# Minibinder variants against the ACAP1 PH domain

The target is the PH domain of human Arf-GAP with coiled-coil, ANK repeat and PH domain-containing protein 1 (ACAP1).

Target sequence: GLVMEGHLFKRASNAFKTWSRRWFTIQSNQLVYQKKYKDPVTVVVDDLRLCTVKLCPDSERRFCFEVVSTSKSCLLQADSERLLQLWVSAVQSSIA

Starting minibinder: GGVNEFGDPYLEFDSAEEMVAYVERKRRRRGKRLSRRQRELLRFYVRDLKREDPDNAIAFQINPPEYAEFRTPEDRMLAFMVRRAERARRRQQ

The two are predicted to dock like this:
């Protein structure tokens, strides 16, 4: 079922390290996002059970966390410290 | 545009082209134009970003400490794009 959803900023993996704001959802052990409501879903992590999550206190922005899979990582930013903790907890619960 | 829970404002653009157009428009209203060098770097930025990341929508936080020396959002955006373009270009050389 649905574990968590909401807006996060995501740093793109391009050479310019731009950021975008997307609607993210954790459901069925997947982390996905969409650009706008009802847009096609983009899968960020197909199986959260195979990844780790870590806080990023040294990043250029506050409230950042990283979801690390075997092939890549995804740097994300929540809107607040409280939301950061909720997102990290939601990812950790999906790993277990 | 918007503001997160703690009042950190940001502006959103559907593409790098929109961000550049916004910067050019806001600066033109203040009587400022891009230099030849800035225009070349912004063309490189847009071209290479589109090639590398076709979904190049951008959310720019207006008040990052890195660019606090600039008074306006459009000047901070210009500095961001130019500096990132310069860094990326040097790595290709």

All structures here, and every verdict on how a mutation affects binding, come from computation rather than measurement.

## 1. Phe6Ile + Arg84Lys

The mutant Phe6Ile + Arg84Lys ranks far worse than the starting design and is dropped. Originally, binder Phe6 rests against target Phe63 and Ser80. Binder Arg84 touches target Phe16, hydrogen-bonds to the backbone of Phe16 and Lys17, and forms a salt bridge with Glu60. The mutant cannot be placed reliably on the target, and neither mutation can be blamed alone.

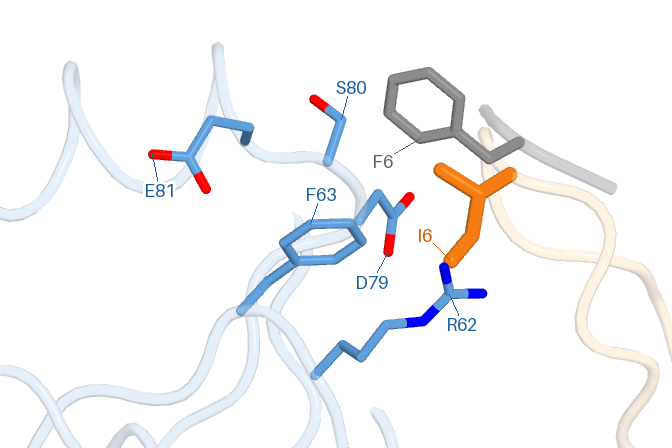
Phe6Ile near target Phe63, Asp79 and Ser80, with the old side chain gray, the new one orange and target residues blue. Here and below, any dashes link polar atoms that lie close in one sampled model; the text follows the consensus of the predictions, so the two can differ.

## 2. Phe6Ala

Phe6Ala improves predicted binding and is carried forward. This loop residue still touches target Phe63 and Ser80, and its backbone now hydrogen-bonds to that of target Asp79. Next door, binder Glu5 gains contact with target Asp79 and Leu83. The small side chain probably lets the loop settle close enough for the backbones to pair.

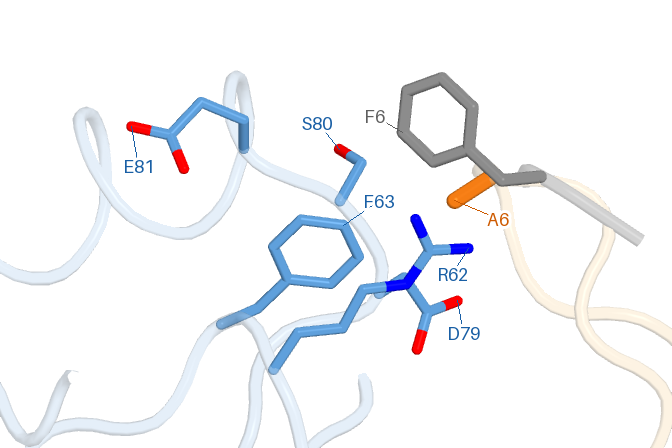
Phe6Ala beside target Phe63, Asp79 and Ser80.

## 3. Ala59Val

With Ala59Val, the modelled interaction gets much weaker, so alanine stays. In the binder's third strand, Ala59 lies against target Phe9 and Ser20 and pairs its backbone with target Trp19. No dependable complex emerges with valine, whose branched side chain may not fit where the strands meet so closely.

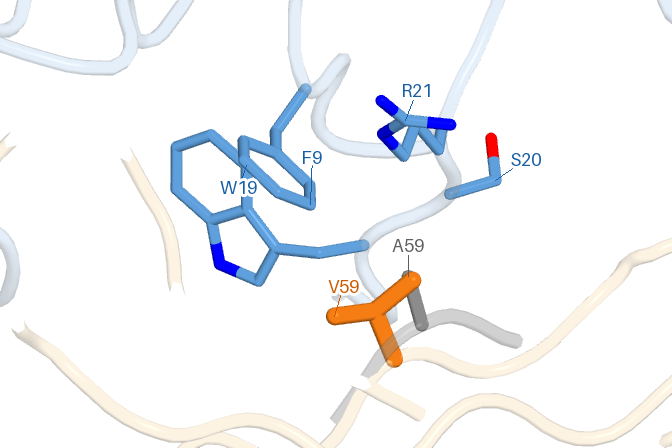
Ala59Val among target Phe9, Trp19, Ser20 and Arg21.

## 4. Asn4Thr + Tyr45Phe

Asn4Thr + Tyr45Phe is predicted to stabilize the complex, and both join Phe6Ala in the best design so far. In the binder's first strand, Thr4 keeps asparagine's hydrogen bond to the backbone of target Asp79 and adds contact with target Phe9. In the second helix, binder Phe45 stays against target Phe16 and also reaches Thr18. Both mutations offer less polar surface to aromatic target residues, which may explain the gain, but their contributions cannot be separated.

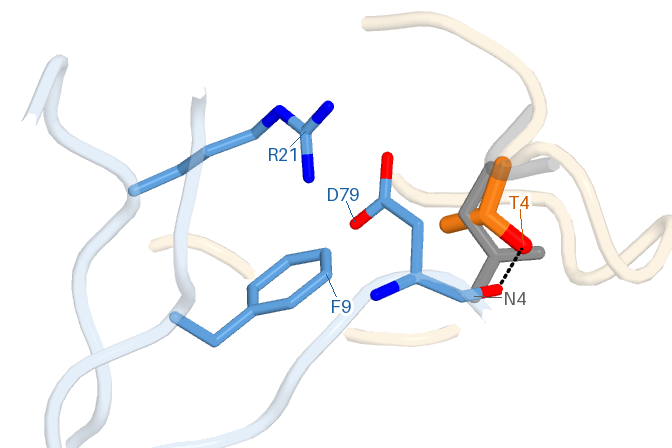
Asn4Thr with target Phe9, Arg21 and Asp79.

## 5. Phe45Val

Predicted binding is reduced by Phe45Val, and phenylalanine is retained. Valine still touches target Phe16 but no longer reaches Thr18. Binder Glu52 also loses contact with target Ala15, and binder Asp53 its hydrogen bond to target Asn14. A short, branched side chain, poorly suited to a helix, may support this target loop less well.

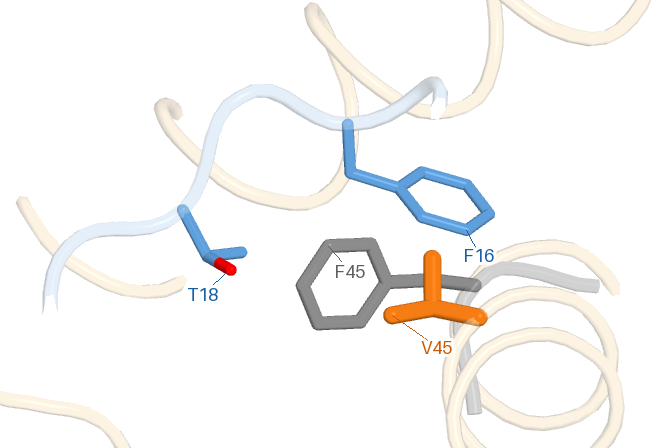
Phe45Val next to target Phe16 and Thr18.

## 6. Pro65Lys

Pro65Lys leaves predicted binding essentially unchanged and is not adopted. The binder's loop proline only grazes target Glu60, and lysine makes no lasting contact. An opposite charge nearby is apparently not enough to establish a salt bridge.

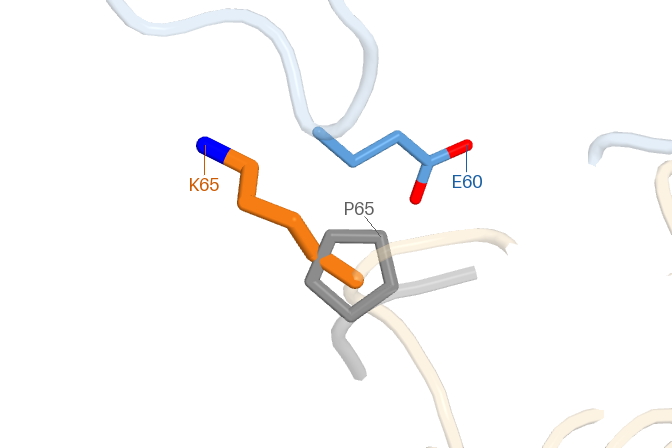
Pro65Lys near target Glu60.

## 7. Pro64Leu

The Pro64Leu mutant ranks better and becomes the best design so far. Proline has no persistent partner, whereas leucine lies against target Arg61, plausibly using the nonpolar stretch of that side chain. Elsewhere, binder Arg91 gains a hydrogen bond to the backbone of target Ala15. The benefit could come from these contacts or from freeing the binder loop of proline's constraint.

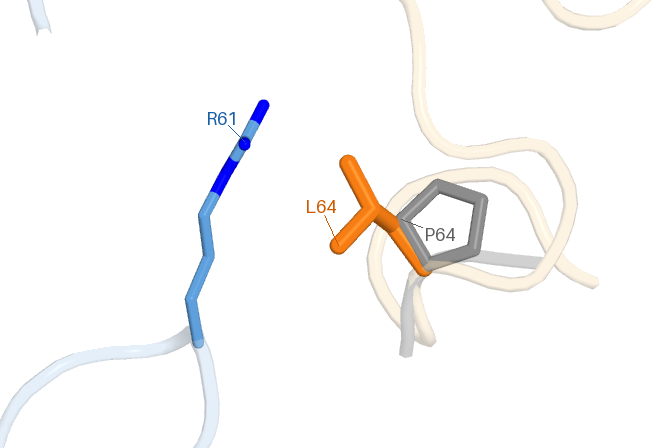
Pro64Leu beside target Arg61.

## 8. Asp55Tyr + Gln61Phe

Asp55Tyr + Gln61Phe is predicted to be severely damaging and is discarded. Binder Asp55 forms salt bridges with target Arg22 and Lys35, while binder Gln61 touches target Phe9 and hydrogen-bonds to Gln77. Neither aromatic replacement holds any contact with the target. Losing matched polar partners is the likely cause, though each mutation's share is unknown.

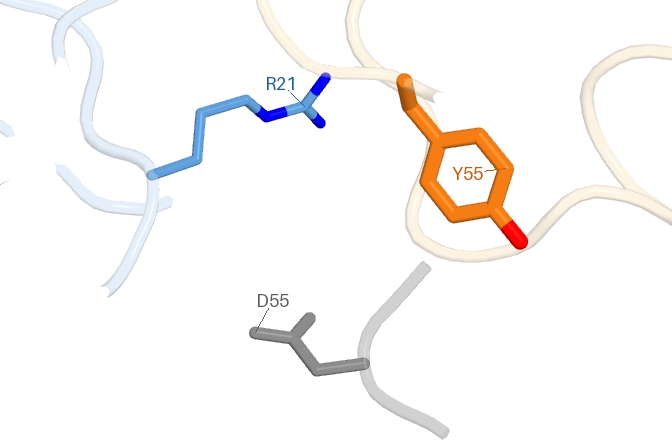
Asp55Tyr with target Arg21, the old binder superimposed on the new pose.

## 9. Glu52Tyr

Glu52Tyr is predicted to be tolerated, with no gain, so glutamate remains. Tyrosine preserves contact with target Asn14 and Ala15 but gives up the hydrogen bond to the Ala15 backbone. Binder Asp53 loses its bond to target Asn14, while binder Leu49 gains contact with target Thr18. Either these hydrogen bonds contribute little or the new packing offsets them.

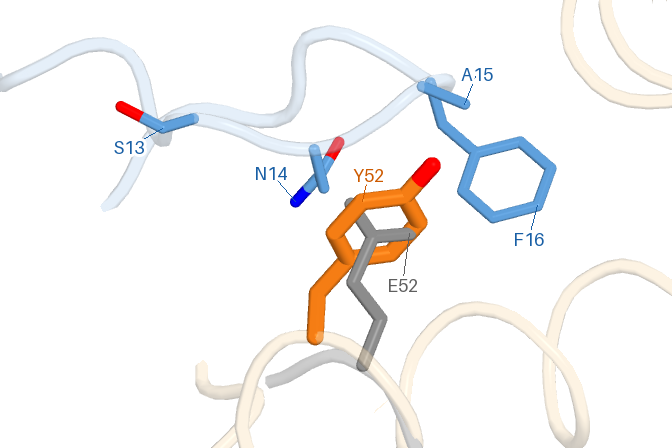
Glu52Tyr alongside target Ser13, Asn14, Ala15 and Phe16.

## 10. Phe45Met + Asp48Thr

Phe45Met + Asp48Thr ranks about level with the best design so far and is not kept. Both new side chains still meet target Phe16, although position 45 loses target Thr18 and binder Glu52 lets go of target Asn14 and Ala15. The missing Thr18 contact therefore may not explain the earlier valine result. Long, flexible methionine may replace the ring better, though Asp48Thr could also be compensating.

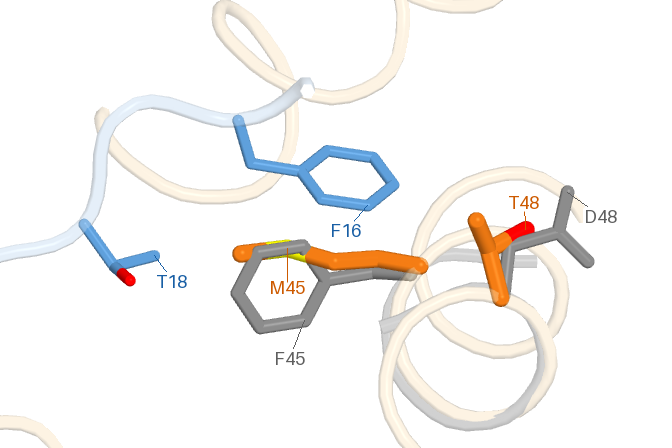
Phe45Met + Asp48Thr with target Phe16 and Thr18.

## 11. Asp14Gln + Arg84Met

The modelled interaction holds steady with Asp14Gln + Arg84Met, and neither is carried forward. Binder position 14 only brushes target Lys36 in either form. In the third helix, binder Met84 maintains contact with target Phe16 but lacks arginine's hydrogen bonds to the backbone of Phe16 and Lys17. This suggests that packing may be enough here, and leaves the large drop with Phe6Ile + Arg84Lys unexplained.

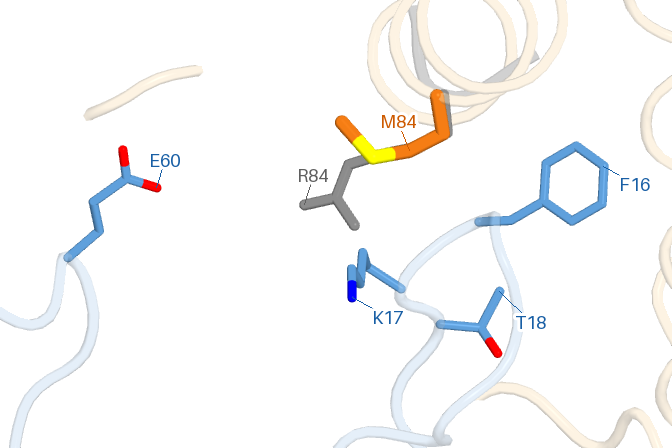
Arg84Met near target Phe16, Lys17, Thr18 and Glu60.

## 12. Glu52Ser + Arg91Val

After Glu52Ser + Arg91Val, predicted binding is about the same, and the pair is set aside. Both original residues hydrogen-bond to the backbone of target Ala15. Serine scarcely reaches target Asn14, and valine has no stable partner. These bonds appear dispensable, perhaps because water can satisfy the same groups.

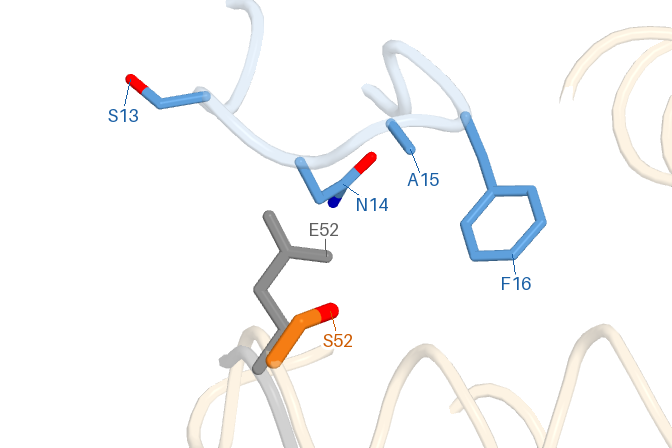
Glu52Ser by target Ser13, Asn14, Ala15 and Phe16.

## 13. Ala57Val

Ala57Val is predicted to be neutral and is not retained. Either side chain only skims target Trp19, Ser20 and Arg22, and binder Glu12 loses contact with target Arg21 at no evident cost. Unlike binder Ala59, this loop position seems to have room for valine.

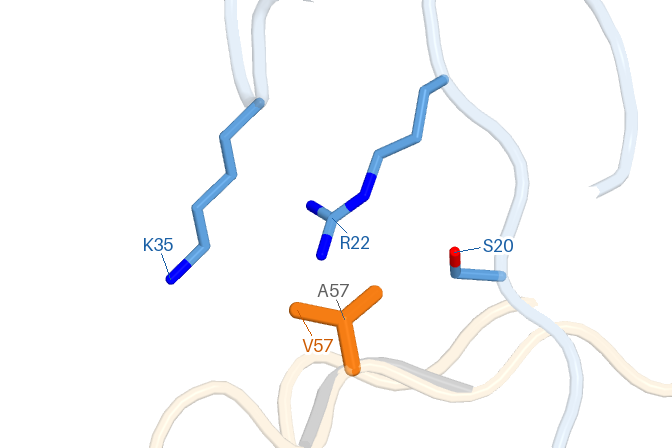
Ala57Val near target Ser20, Arg22 and Lys35.

## 14. Leu64Gln

Leu64Gln ranks much the same as the best design so far, which keeps leucine. Glutamine makes only glancing contact with target Arg61, but binder Gln61 now leans against that residue. The earlier gain at position 64 may thus owe more to removing proline than to adding a hydrophobic side chain, unless Gln61 makes up the difference.

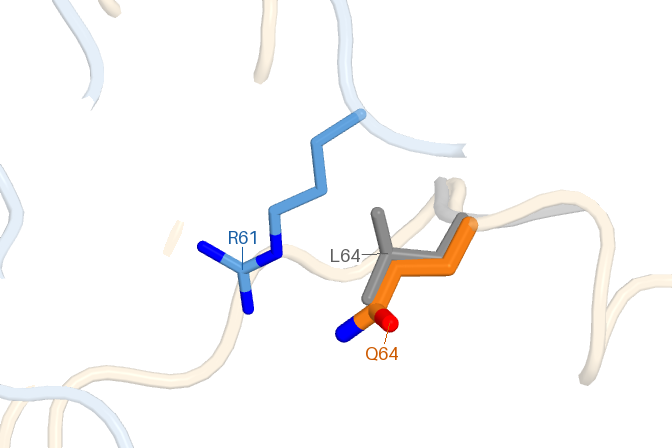
Leu64Gln beside target Arg61.

## 15. Thr4Tyr + Ile58Tyr

Thr4Tyr + Ile58Tyr is predicted to destabilize the complex greatly and is rejected. Binder Thr4 sits against target Phe9 and Asp79, and binder Ile58, in the third strand, against target Thr18. The mutant's placement is too uncertain to assign contacts. A bulky ring could crowd either site, but the pair does not reveal which.

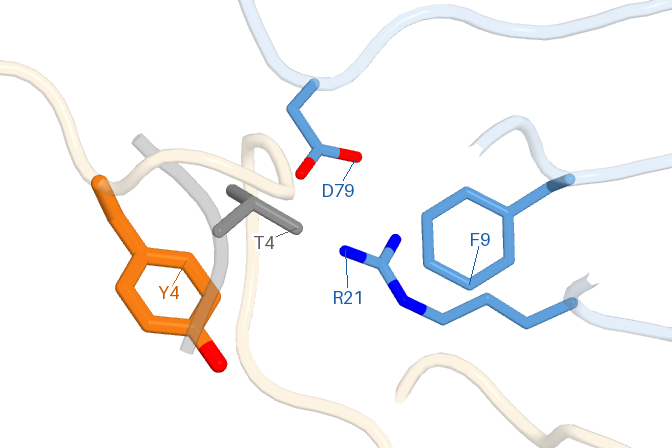
Thr4Tyr with target Phe9, Arg21 and Asp79, the mutant overlaid on the earlier design's pose.

## 16. Thr4Val + Ala88Trp

The modelled interaction gets weaker with Thr4Val + Ala88Trp, so both are left out. Valine resembles threonine in shape but lacks its hydroxyl, and it loses target Phe9 and Asp79, hydrogen bond included. Binder Ala6 also parts from target Phe63, Asp79 and Ser80. Binder Trp88 touches target Phe16, as alanine does. The losses cluster near position 4, pointing to Thr4Val, although an effect of tryptophan cannot be excluded.

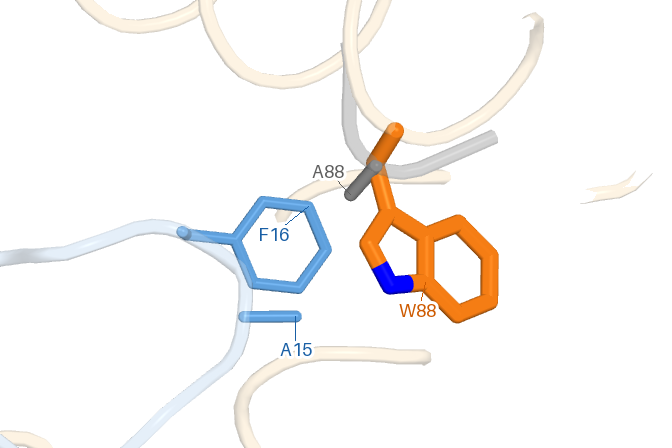
Ala88Trp next to target Ala15 and Phe16.

## The best design and what the target wants

The best design overall is mutant 7, carrying Asn4Thr + Phe6Ala + Tyr45Phe + Pro64Leu. It ranks far better than the start, and its interface is predicted with confidence.

Final sequence: GGVTEAGDPYLEFDSAEEMVAYVERKRRRRGKRLSRRQRELLRFFVRDLKREDPDNAIAFQINLPEYAEFRTPEDRMLAFMVRRAERARRRQQ

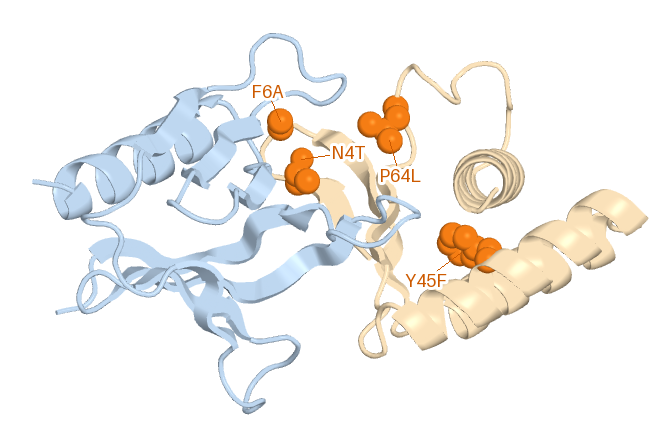
The whole final complex, target pale blue and binder pale orange, with side chains that differ from the start as orange spheres.

The predictions favor small side chains where the backbones meet: binder Ala6 at target Asp79 and binder Ala59 at target Trp19. Compact, polar Thr4 suits the site by target Phe9 and Asp79. Around target Phe16, the binder supplies Phe44, Phe45, Asp48, Leu49, Arg84 and Ala88, with a sizeable nonpolar residue preferred at 45. At binder position 64, near target Arg61, leucine is favored over proline, and glutamine serves about as well.

The models also favor keeping polar partners matched, with binder Asp55 facing target Arg22 and Lys35 and binder Gln61 facing target Gln77. Binder Glu5 and Asp8 form salt bridges with target Arg82 and Arg62, respectively, but are untested. Binder positions 14, 48, 52, 57, 65, 84 and 91 each accept a substitution without predicted gain.

The predictions argue against valine at binder positions 45 and 59. On the less certain evidence of paired mutations, they also discourage aromatic residues at 4, 55, 58 and 61, as well as Phe6Ile + Arg84Lys and Thr4Val + Ala88Trp.